# Interface substitutions in a minibinder against lytic transglycosylase F

The target is membrane-bound lytic murein transglycosylase F from a bioreactor metagenome, possibly a single domain of it.

Target sequence: MQVLPSTAKKFDIVDLYDPEQNIKAGTLFIKRLTSLYNSHEIDSVNRVKFILAAYNAGEGRVEDIRRAADYKKINRFEWDSLKQVIPYMSIHGELPEELLRHGKFKGTETINFVDEILNRYENYKMLVKK

Starting minibinder, 71 residues: LSLFDFDFDLDSDSGSGSGAERFRRAVEAFMSAIRRAKENPEYADLFEDFDPDDPEDRAAVLIYLAIFNSL

Modelled complex:
Amino acid sequence: MQVLPSTAKKFDIVDLYDPEQNIKAGTLFIKRLTSLYNSHEIDSVNRVKFILAAYNAGEGRVEDIRRAADYKKINRFEWDSLKQVIPYMSIHGELPEELLRHGKFKGTETINFVDEILNRYENYKMLVKK
Amino acid sequence: LSLFDFDFDLDSDSGSGSGAERFRRAVEAFMSAIRRAKENPEYADLFEDFDPDDPEDRAAVLIYLAIFNSL
């Protein structure tokens, strides 16, 4: 409770050790990412995968992946298709550098994060069903 | 110390029927707390963009909880 950059006003700072404020901050961030991937071309399962990828790697990284997919003529609306592009993003000379506005990307952590969290989310959905 | 007791751990007890019911109650308690906060002028802005009756907003909570339990 009392970690603090300390000189901060209590009421003006989101206390991330406060469970309600932590959940609020995280939930609103997820809602913002949901809006970012709210497109009729992206189905609800892929939208969750994009949200998770953006949470882990950043929105800009996901944009880089999707630009690289466009260059490779790969479907930019399906996460499983986008994963095919990711290996090229860590290899010098495989993609025009202007496509990688956030630099080289090693996507192993992000791929594993999406798989793990998606599985947990699907289980939670089953637990609250009904 | 909070409306949601973060001591429940669904990763370690996914096979229990009482665990599932406990999880559902915790989620509904969280939604009820939001409804009360939205009625309080001091906190209304905190959850202005969240509707606890909207299925997509409820899904955002589940996604967050899935992420939180991975940290």
């Amino acid at each position: 409770m009392q970690v603090l950059p300390s000189t901060a006003k209590k009421f003006d700072i989101v206390d991330l050790y406060d469970p309600e404020q932590n959940i609020k901050a995280g939930t609103l961030f997820i809602k913002r990412l949901t809006s970012l991937y709210n497109s009729h071309e992206i189905d609800s399962v892929n939208r969750v995968k994009f949200i998770l990828a953006a949470y882990n790697a950043g929105e800009g990284r996901v944009e880089d992946i999707r630009r690289a997919a466009d260059y490779k003529k790969i479907n930019r609306f399906e996460w499983d298709s986008l994963k095919q592009v990711i290996p090229y993003m860590s290899i010098h000379g495989e993609l025009p550098e202007e496509l990688l506005r956030h630099g080289k990307f090693k996507g192993t952590e992000t791929i594993n994060f999406v798989d793990e969290i998606l599985n947990r989310y699907e289980n939670y959905k089953m637990l609250v069903k009904k | 110390l909070s409306l949601f007791d973060f001591d429940f751990d669904l990763d370690s007890d996914s096979g229990s029927g009482s665990g599932a019911e406990r999880f559902r109650r915790a989620v509904e308690a969280f939604m009820s707390a939001i409804r009360r906060a939205k009625e309080n002028p001091e906190y209304a802005d905190l959850f202005e963009d969240f509707d606890p009756d909207d299925p997509e907003d409820r899904a955002a909570v589940l996604i967050y909880l899935a992420i939180f339990n991975s940290l």

The site is helical. One side runs from target Pro19 to Thr34 and the other from Phe113 to Val128, with Val48, Leu52 and Tyr55 also contributing. The binder's third helix spans both sides, supported by its other helices and a connecting loop. All structures here are computational predictions, and each outcome is calculated from the modelled interface rather than measured.

Each candidate is built on and compared with the current lead, meaning the best design so far. Substituted residues are always the binder's.

## The third helix and its surroundings

Candidate 1 has valine in place of Phe50, arginine in place of Ile67 and phenylalanine in place of Leu71. Ile67 rests against target Leu52, Tyr55 and Phe113, Phe50 grazes target Thr27 and Lys31, and Leu71 has no stable partner. The result is a large predicted loss, with no reliable pose. Placing a charge in a hydrophobic patch is a plausible cause, although the substitutions cannot be separated.

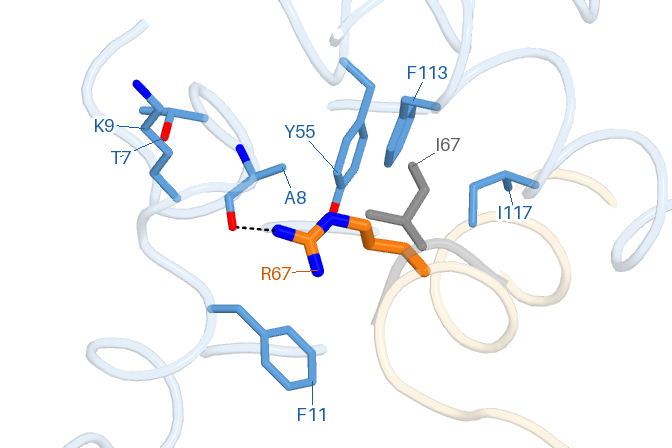
Arginine (orange) in place of Ile67 (gray), with target residues including Tyr55, Phe113 and Ile117 in blue. Only one of the repeated predictions is pictured each time, with dashes for its possible hydrogen bonds; the discussion ignores those that don't recur across predictions.

Candidate 2 puts leucine in place of Ile63, asparagine in place of Tyr64 and tyrosine in place of Leu65. Ile63 contacts target Ile30, Val48 and Tyr121, and Leu65 contacts target Tyr124. Tyr64 hydrogen-bonds to target Asn22 and covers target Ile23 and Gly26. The predicted effect is negative. The binder's placement is too uncertain for contacts to explain why.

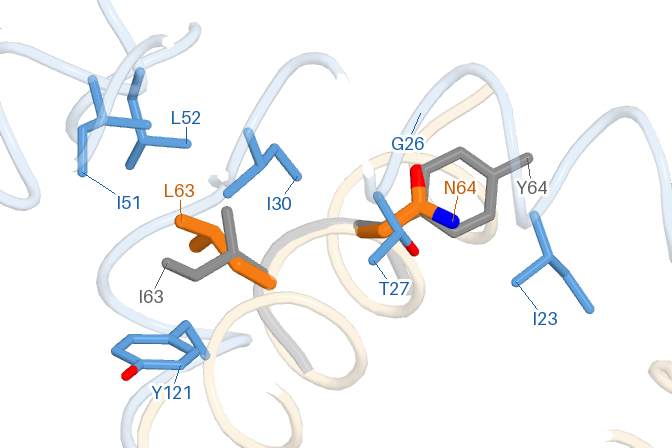
Asparagine in place of Tyr64 and leucine in place of Ile63, with target Ile23, Ile30 and Tyr121.

Candidate 3 carries arginine in place of Ala33, which lacks a stable contact, and valine in place of Ser70, which brushes target Glu116, Ile117 and Arg120. A predicted gain makes this the current lead. Val70 forms a backbone hydrogen bond with target Tyr124, and Arg33 just reaches target Glu20 and Ile23. Binder Leu46 adds a backbone hydrogen bond to target Lys24, while first-helix contacts are lost. The new bonds may outweigh those losses, but neither substitution can be credited alone.

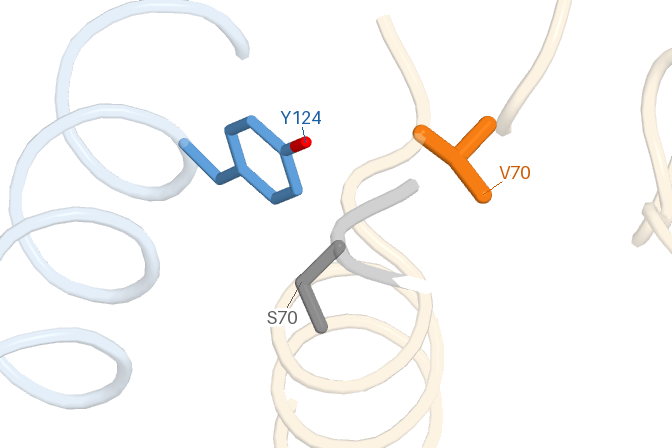
Valine in place of Ser70 beside target Tyr124, with the old binder overlaid on the new pose.

Candidate 4 has isoleucine in place of Asp57, which forms a salt bridge with target Lys31, and valine in place of Ala59, which grazes target Tyr121. The pair gives a predicted loss. Val59 stays marginal, and Ile57 still touches the lysine but cannot pair with its charge. Binder Asp49 also loses its backbone hydrogen bond there, so weaker polar pairing is the likely cost.

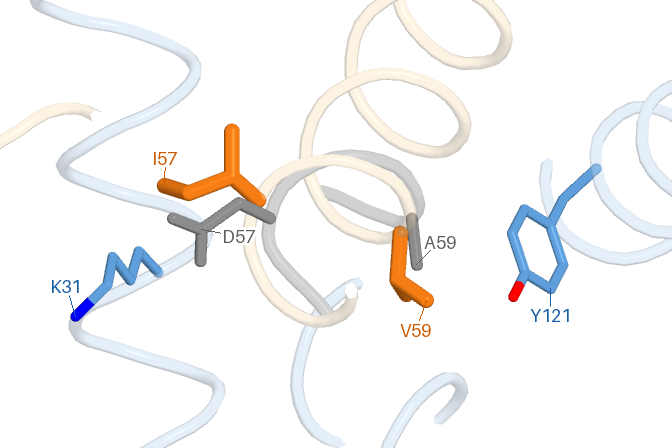
Isoleucine in place of Asp57 and valine in place of Ala59, with target Lys31 and Tyr121.

Candidate 5 has only tyrosine in place of Leu65, a neighbour of target Tyr124. The predicted effect is neutral, and the current lead stands. The ring reaches target Ile23 as well as Tyr124, but the pose shifts and contacts lost elsewhere may offset the additions.

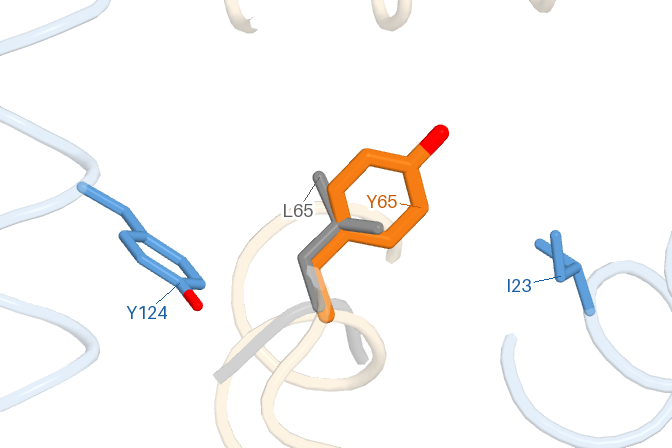
Tyrosine in place of Leu65, with target Ile23 and Tyr124.

Candidate 6 puts glutamine in place of Phe68, which lies against target Met1 and Gln2. The predicted effect is positive, and the substitution is kept. Gln68 only skims target Tyr55, but binder Phe4, Val61 and Val70 gain packing against target Ile23, Thr27 and Tyr124, respectively. Removing the ring may let the binder settle more closely onto the main site.

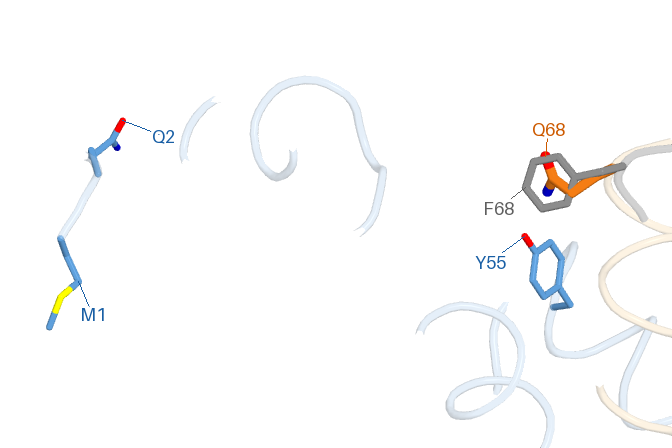
Glutamine in place of Phe68, with target Met1, Gln2 and Tyr55.

## The connecting loop and adjoining helices

Candidate 7 has glutamate in place of Leu46, whose backbone hydrogen-bonds to target Lys24. It yields a predicted gain and becomes the current lead. Glu46 preserves that bond and adds one to target Gln21, suggesting that a polar side chain suits this polar edge.

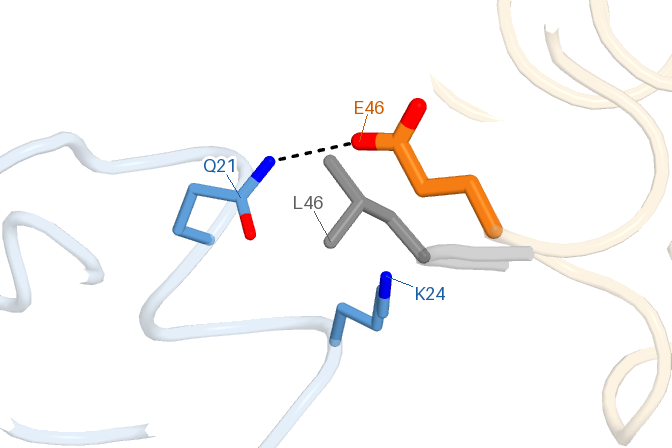
Glutamate in place of Leu46, with target Gln21 and Lys24.

Candidate 8 combines leucine in place of Phe30, tryptophan in place of Glu56 and isoleucine in place of Leu65. Phe30 contacts target Glu20 and Ile23, Glu56 meets target Thr34, and Leu65 spans target Ile23 and Tyr124. A large predicted loss follows. Trp56 extends to target Ser44, Arg47 and Val48, but Leu30 disengages and Ile65 retains only target Tyr124. The added surface apparently cannot make up for lost packing around target Ile23.

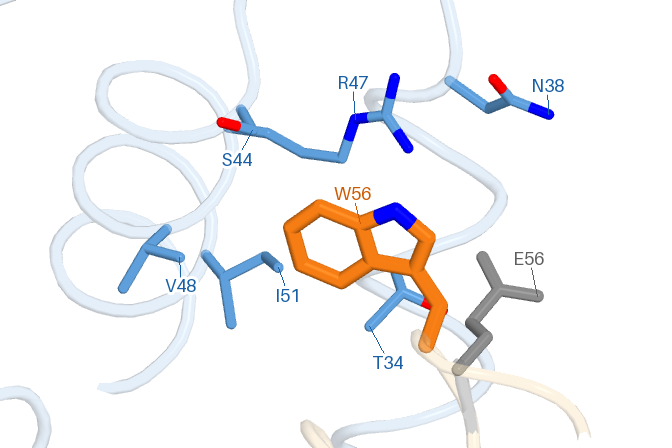
Tryptophan in place of Glu56, with target Thr34, Ser44, Arg47 and Val48.

Candidate 9 has tyrosine in place of Phe47, which leans on target Lys24. The prediction is essentially unchanged, and the substitution is not kept. Tyr47 makes the same contact, so the ring probably matters more than the hydroxyl.

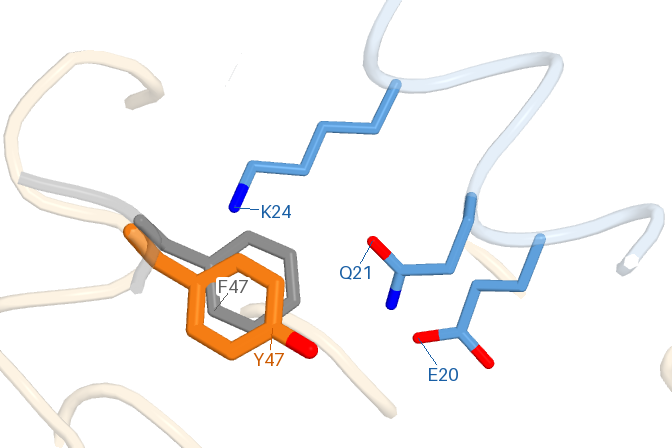
Tyrosine in place of Phe47, with target Glu20, Gln21 and Lys24.

Candidate 10 puts leucine in place of Phe47 and histidine in place of Phe50, rings that now lie against target Lys24 and Thr27, respectively. The predicted effect is strongly negative. Leu47 holds no stable contact, His50 only grazes target Thr27 and Lys31, and the pose shifts. Packing by this loop may help position the whole binder.

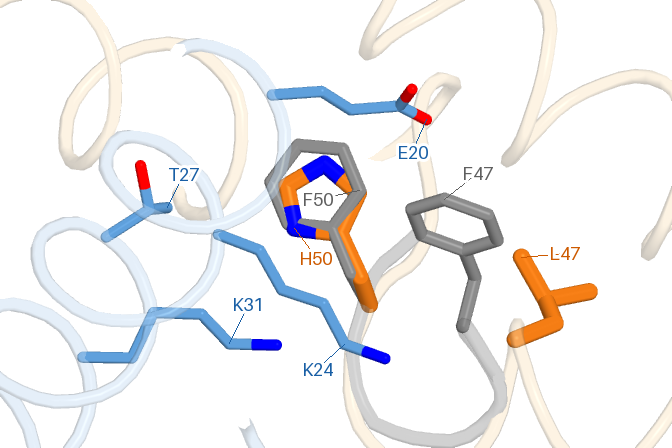
Histidine in place of Phe50 and leucine in place of Phe47, with target Lys24, Thr27 and Lys31.

## The surface around target Tyr124

Candidate 11 has glycine in place of Glu56, which touches target Thr34, and arginine in place of Leu71, which now meets target Tyr124 through packing and a backbone hydrogen bond. The predicted loss is large. The pose moves, Gly56 loses contact and Arg71 scarcely reaches the tyrosine. Both the detached tail and glycine's tendency to loosen helices could contribute.

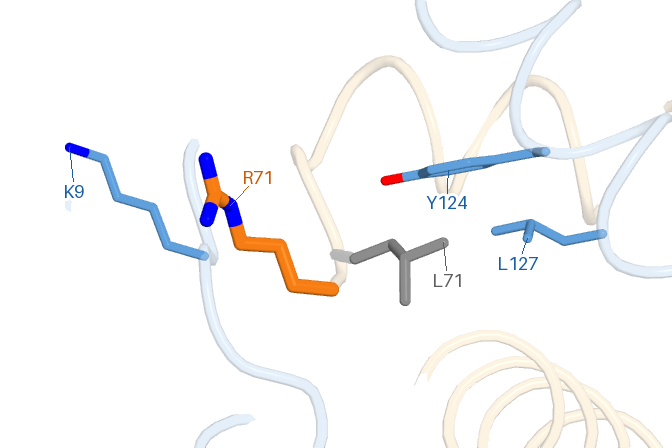
Arginine in place of Leu71, with target Lys9, Tyr124 and Leu127.

Candidate 12 carries tyrosine in place of Leu62 and tryptophan in place of Asn69. Leu62 sits among target Tyr121, Lys125 and Val128, while Asn69 hydrogen-bonds to target Arg120. Together the substitutions bring a large predicted loss. Tyr62 retains only target Tyr121, and Trp69 lies against target Tyr124, bonding to Arg120 through its backbone. The larger rings may fit this surface poorly.

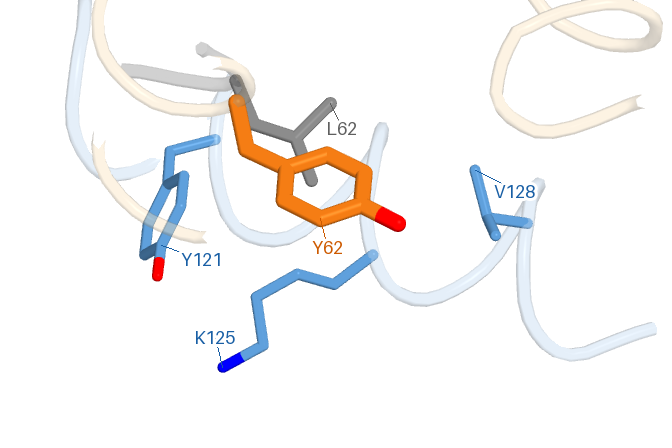
Tyrosine in place of Leu62, with target Tyr121, Lys125 and Val128.

## The central face and its flanks

Candidate 13 has glutamate in place of Asp7, leucine in place of Phe50 and asparagine in place of Tyr64. Asp7 has no stable partner, Phe50 touches target Thr27, and Tyr64 hydrogen-bonds to target Asn22 while covering Ile23, Gly26 and Ile30. The predicted effect is positive, and all three enter the current lead.

Asn64 hydrogen-bonds to the backbone of target Ile23 and sits against Gly26 and Thr27, while binder Gln68 takes over the bond to target Asn22. Leu50 adds target Leu28, and Glu7 remains unengaged. A short polar group may suit the backbone exposed near the glycine, though no substitution is isolated. The gain comes despite binder Glu46 approaching the like-charged target Glu20.

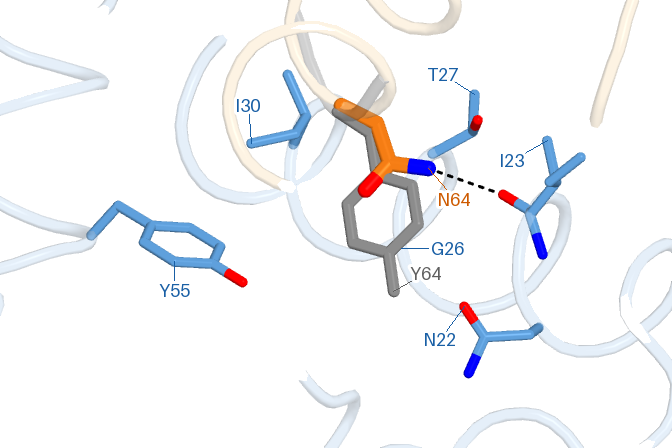
Asparagine in place of Tyr64, with target Asn22, Ile23, Gly26 and Thr27.

Candidate 14 puts asparagine in place of Phe30, which covers target Glu20 and Ile23. This alone causes a large predicted loss. Asn30 hardly reaches target Ile23, the pose shifts, and binder Glu46 loses its backbone bond to target Lys24. Leucine also disengages here in candidate 8, suggesting that the ring's reach matters beyond its hydrophobicity.

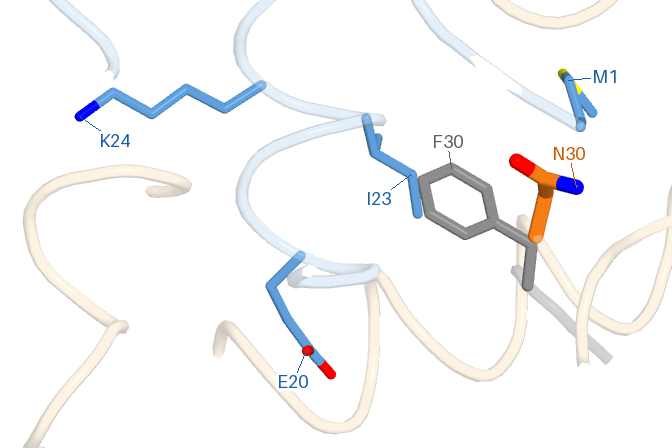
Asparagine in place of Phe30, with target Glu20, Ile23 and Lys24.

Candidate 15 has leucine in place of Ile63, which nestles among target Ile30, Val48 and Tyr121. The outcome is a predicted loss. Leu63 keeps those partners and adds target Leu52, so the contacts do not explain the result.

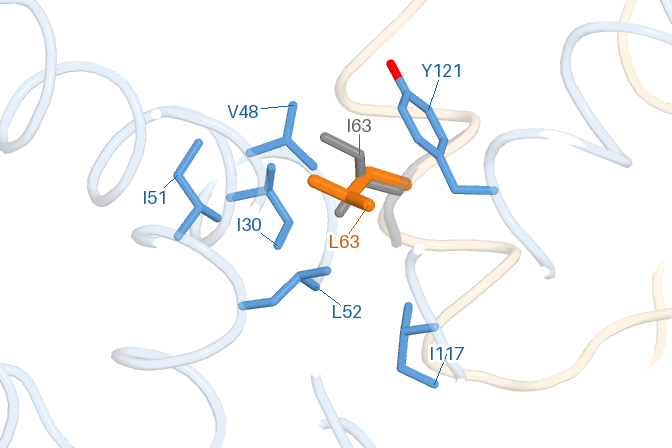
Leucine in place of Ile63, with target Ile30, Val48, Leu52 and Tyr121.

Candidate 16 puts valine in place of Ile63, in the same pocket. Here the predicted effect is strongly negative. Val63 retains only target Ile30, and the binder shifts. Valine is probably too short, and the leucine result suggests that isoleucine's branching matters as well as its size.

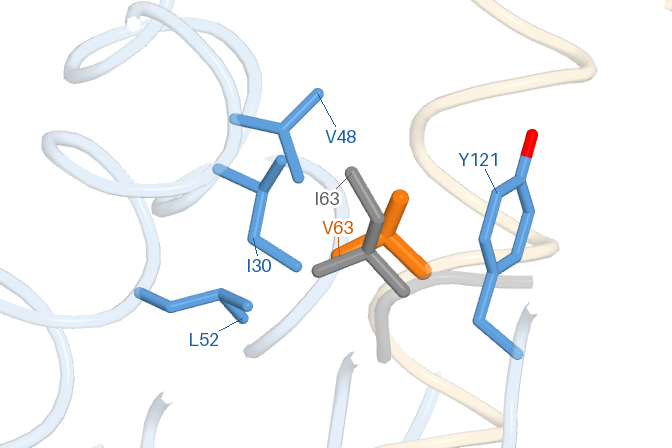
Valine in place of Ile63, with target Ile30, Val48 and Tyr121.

Candidate 17 has valine in place of Phe23, which contacts target Tyr124, Leu127 and Val128, and tyrosine in place of Phe47, which contacts target Glu20 and Lys24. A large predicted loss results. Val23 no longer reaches target Leu127, while Tyr47 gains a hydrogen bond to target Glu20. Since Tyr47 is neutral in candidate 9, albeit on an earlier lead, the smaller residue at position 23 is the likelier cause.

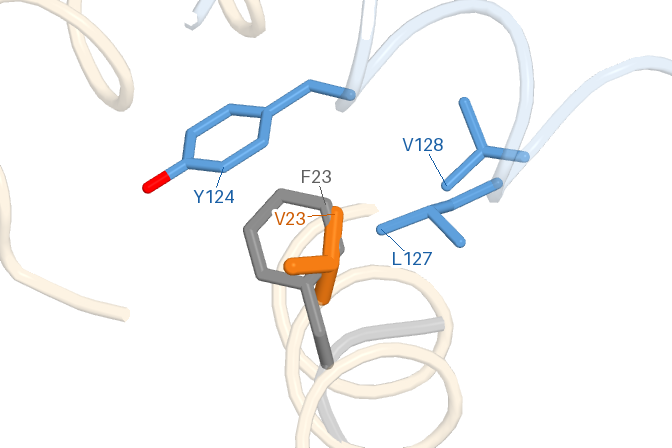
Valine in place of Phe23, with target Tyr124, Leu127 and Val128.

## The whole interface

Candidate 13 is the best design overall, with a large predicted gain over the start and a confidently modelled interface. It carries Glu7, Arg33, Glu46, Leu50, Asn64, Gln68 and Val70, and its Arg33 forms a salt bridge with target Glu20.

Final sequence: LSLFDFEFDLDSDSGSGSGAERFRRAVEAFMSRIRRAKENPEYADEFEDLDPDDPEDRAAVLINLAIQNVL

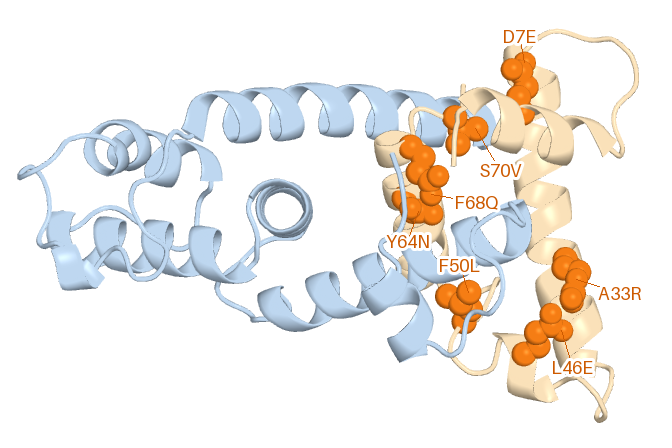
The final complex, with the target pale blue, the binder pale orange and side chains that differ from the start as orange spheres.

The predictions favor closely fitted aliphatic side chains on the binder's third helix: Leu62 against target Tyr121 and Val128, Ile63 against target Ile30 and Val48, and Ile67 against target Leu52, Tyr55 and Phe113. Around them, they favor aromatic rings at binder positions 23, 30 and 47, reaching target Leu127, Ile23 and Lys24, respectively. Single substitutions support Phe30 and Ile63 most directly, while the other preferences rest largely on combined changes.

Polar side chains are favored where they find partners: binder Glu46 near target Gln21 and Lys24, Asp57 with target Lys31, and Asn64 and Gln68 around target Asn22 and Ile23. The favored tail keeps its backbone hydrogen bonds to target Tyr124. The predictions argue against shrinking the aromatic anchors, reshaping Ile63, removing the charge at position 57, adding bulky rings at 62 and 69 together, or placing arginine at 67 or 71.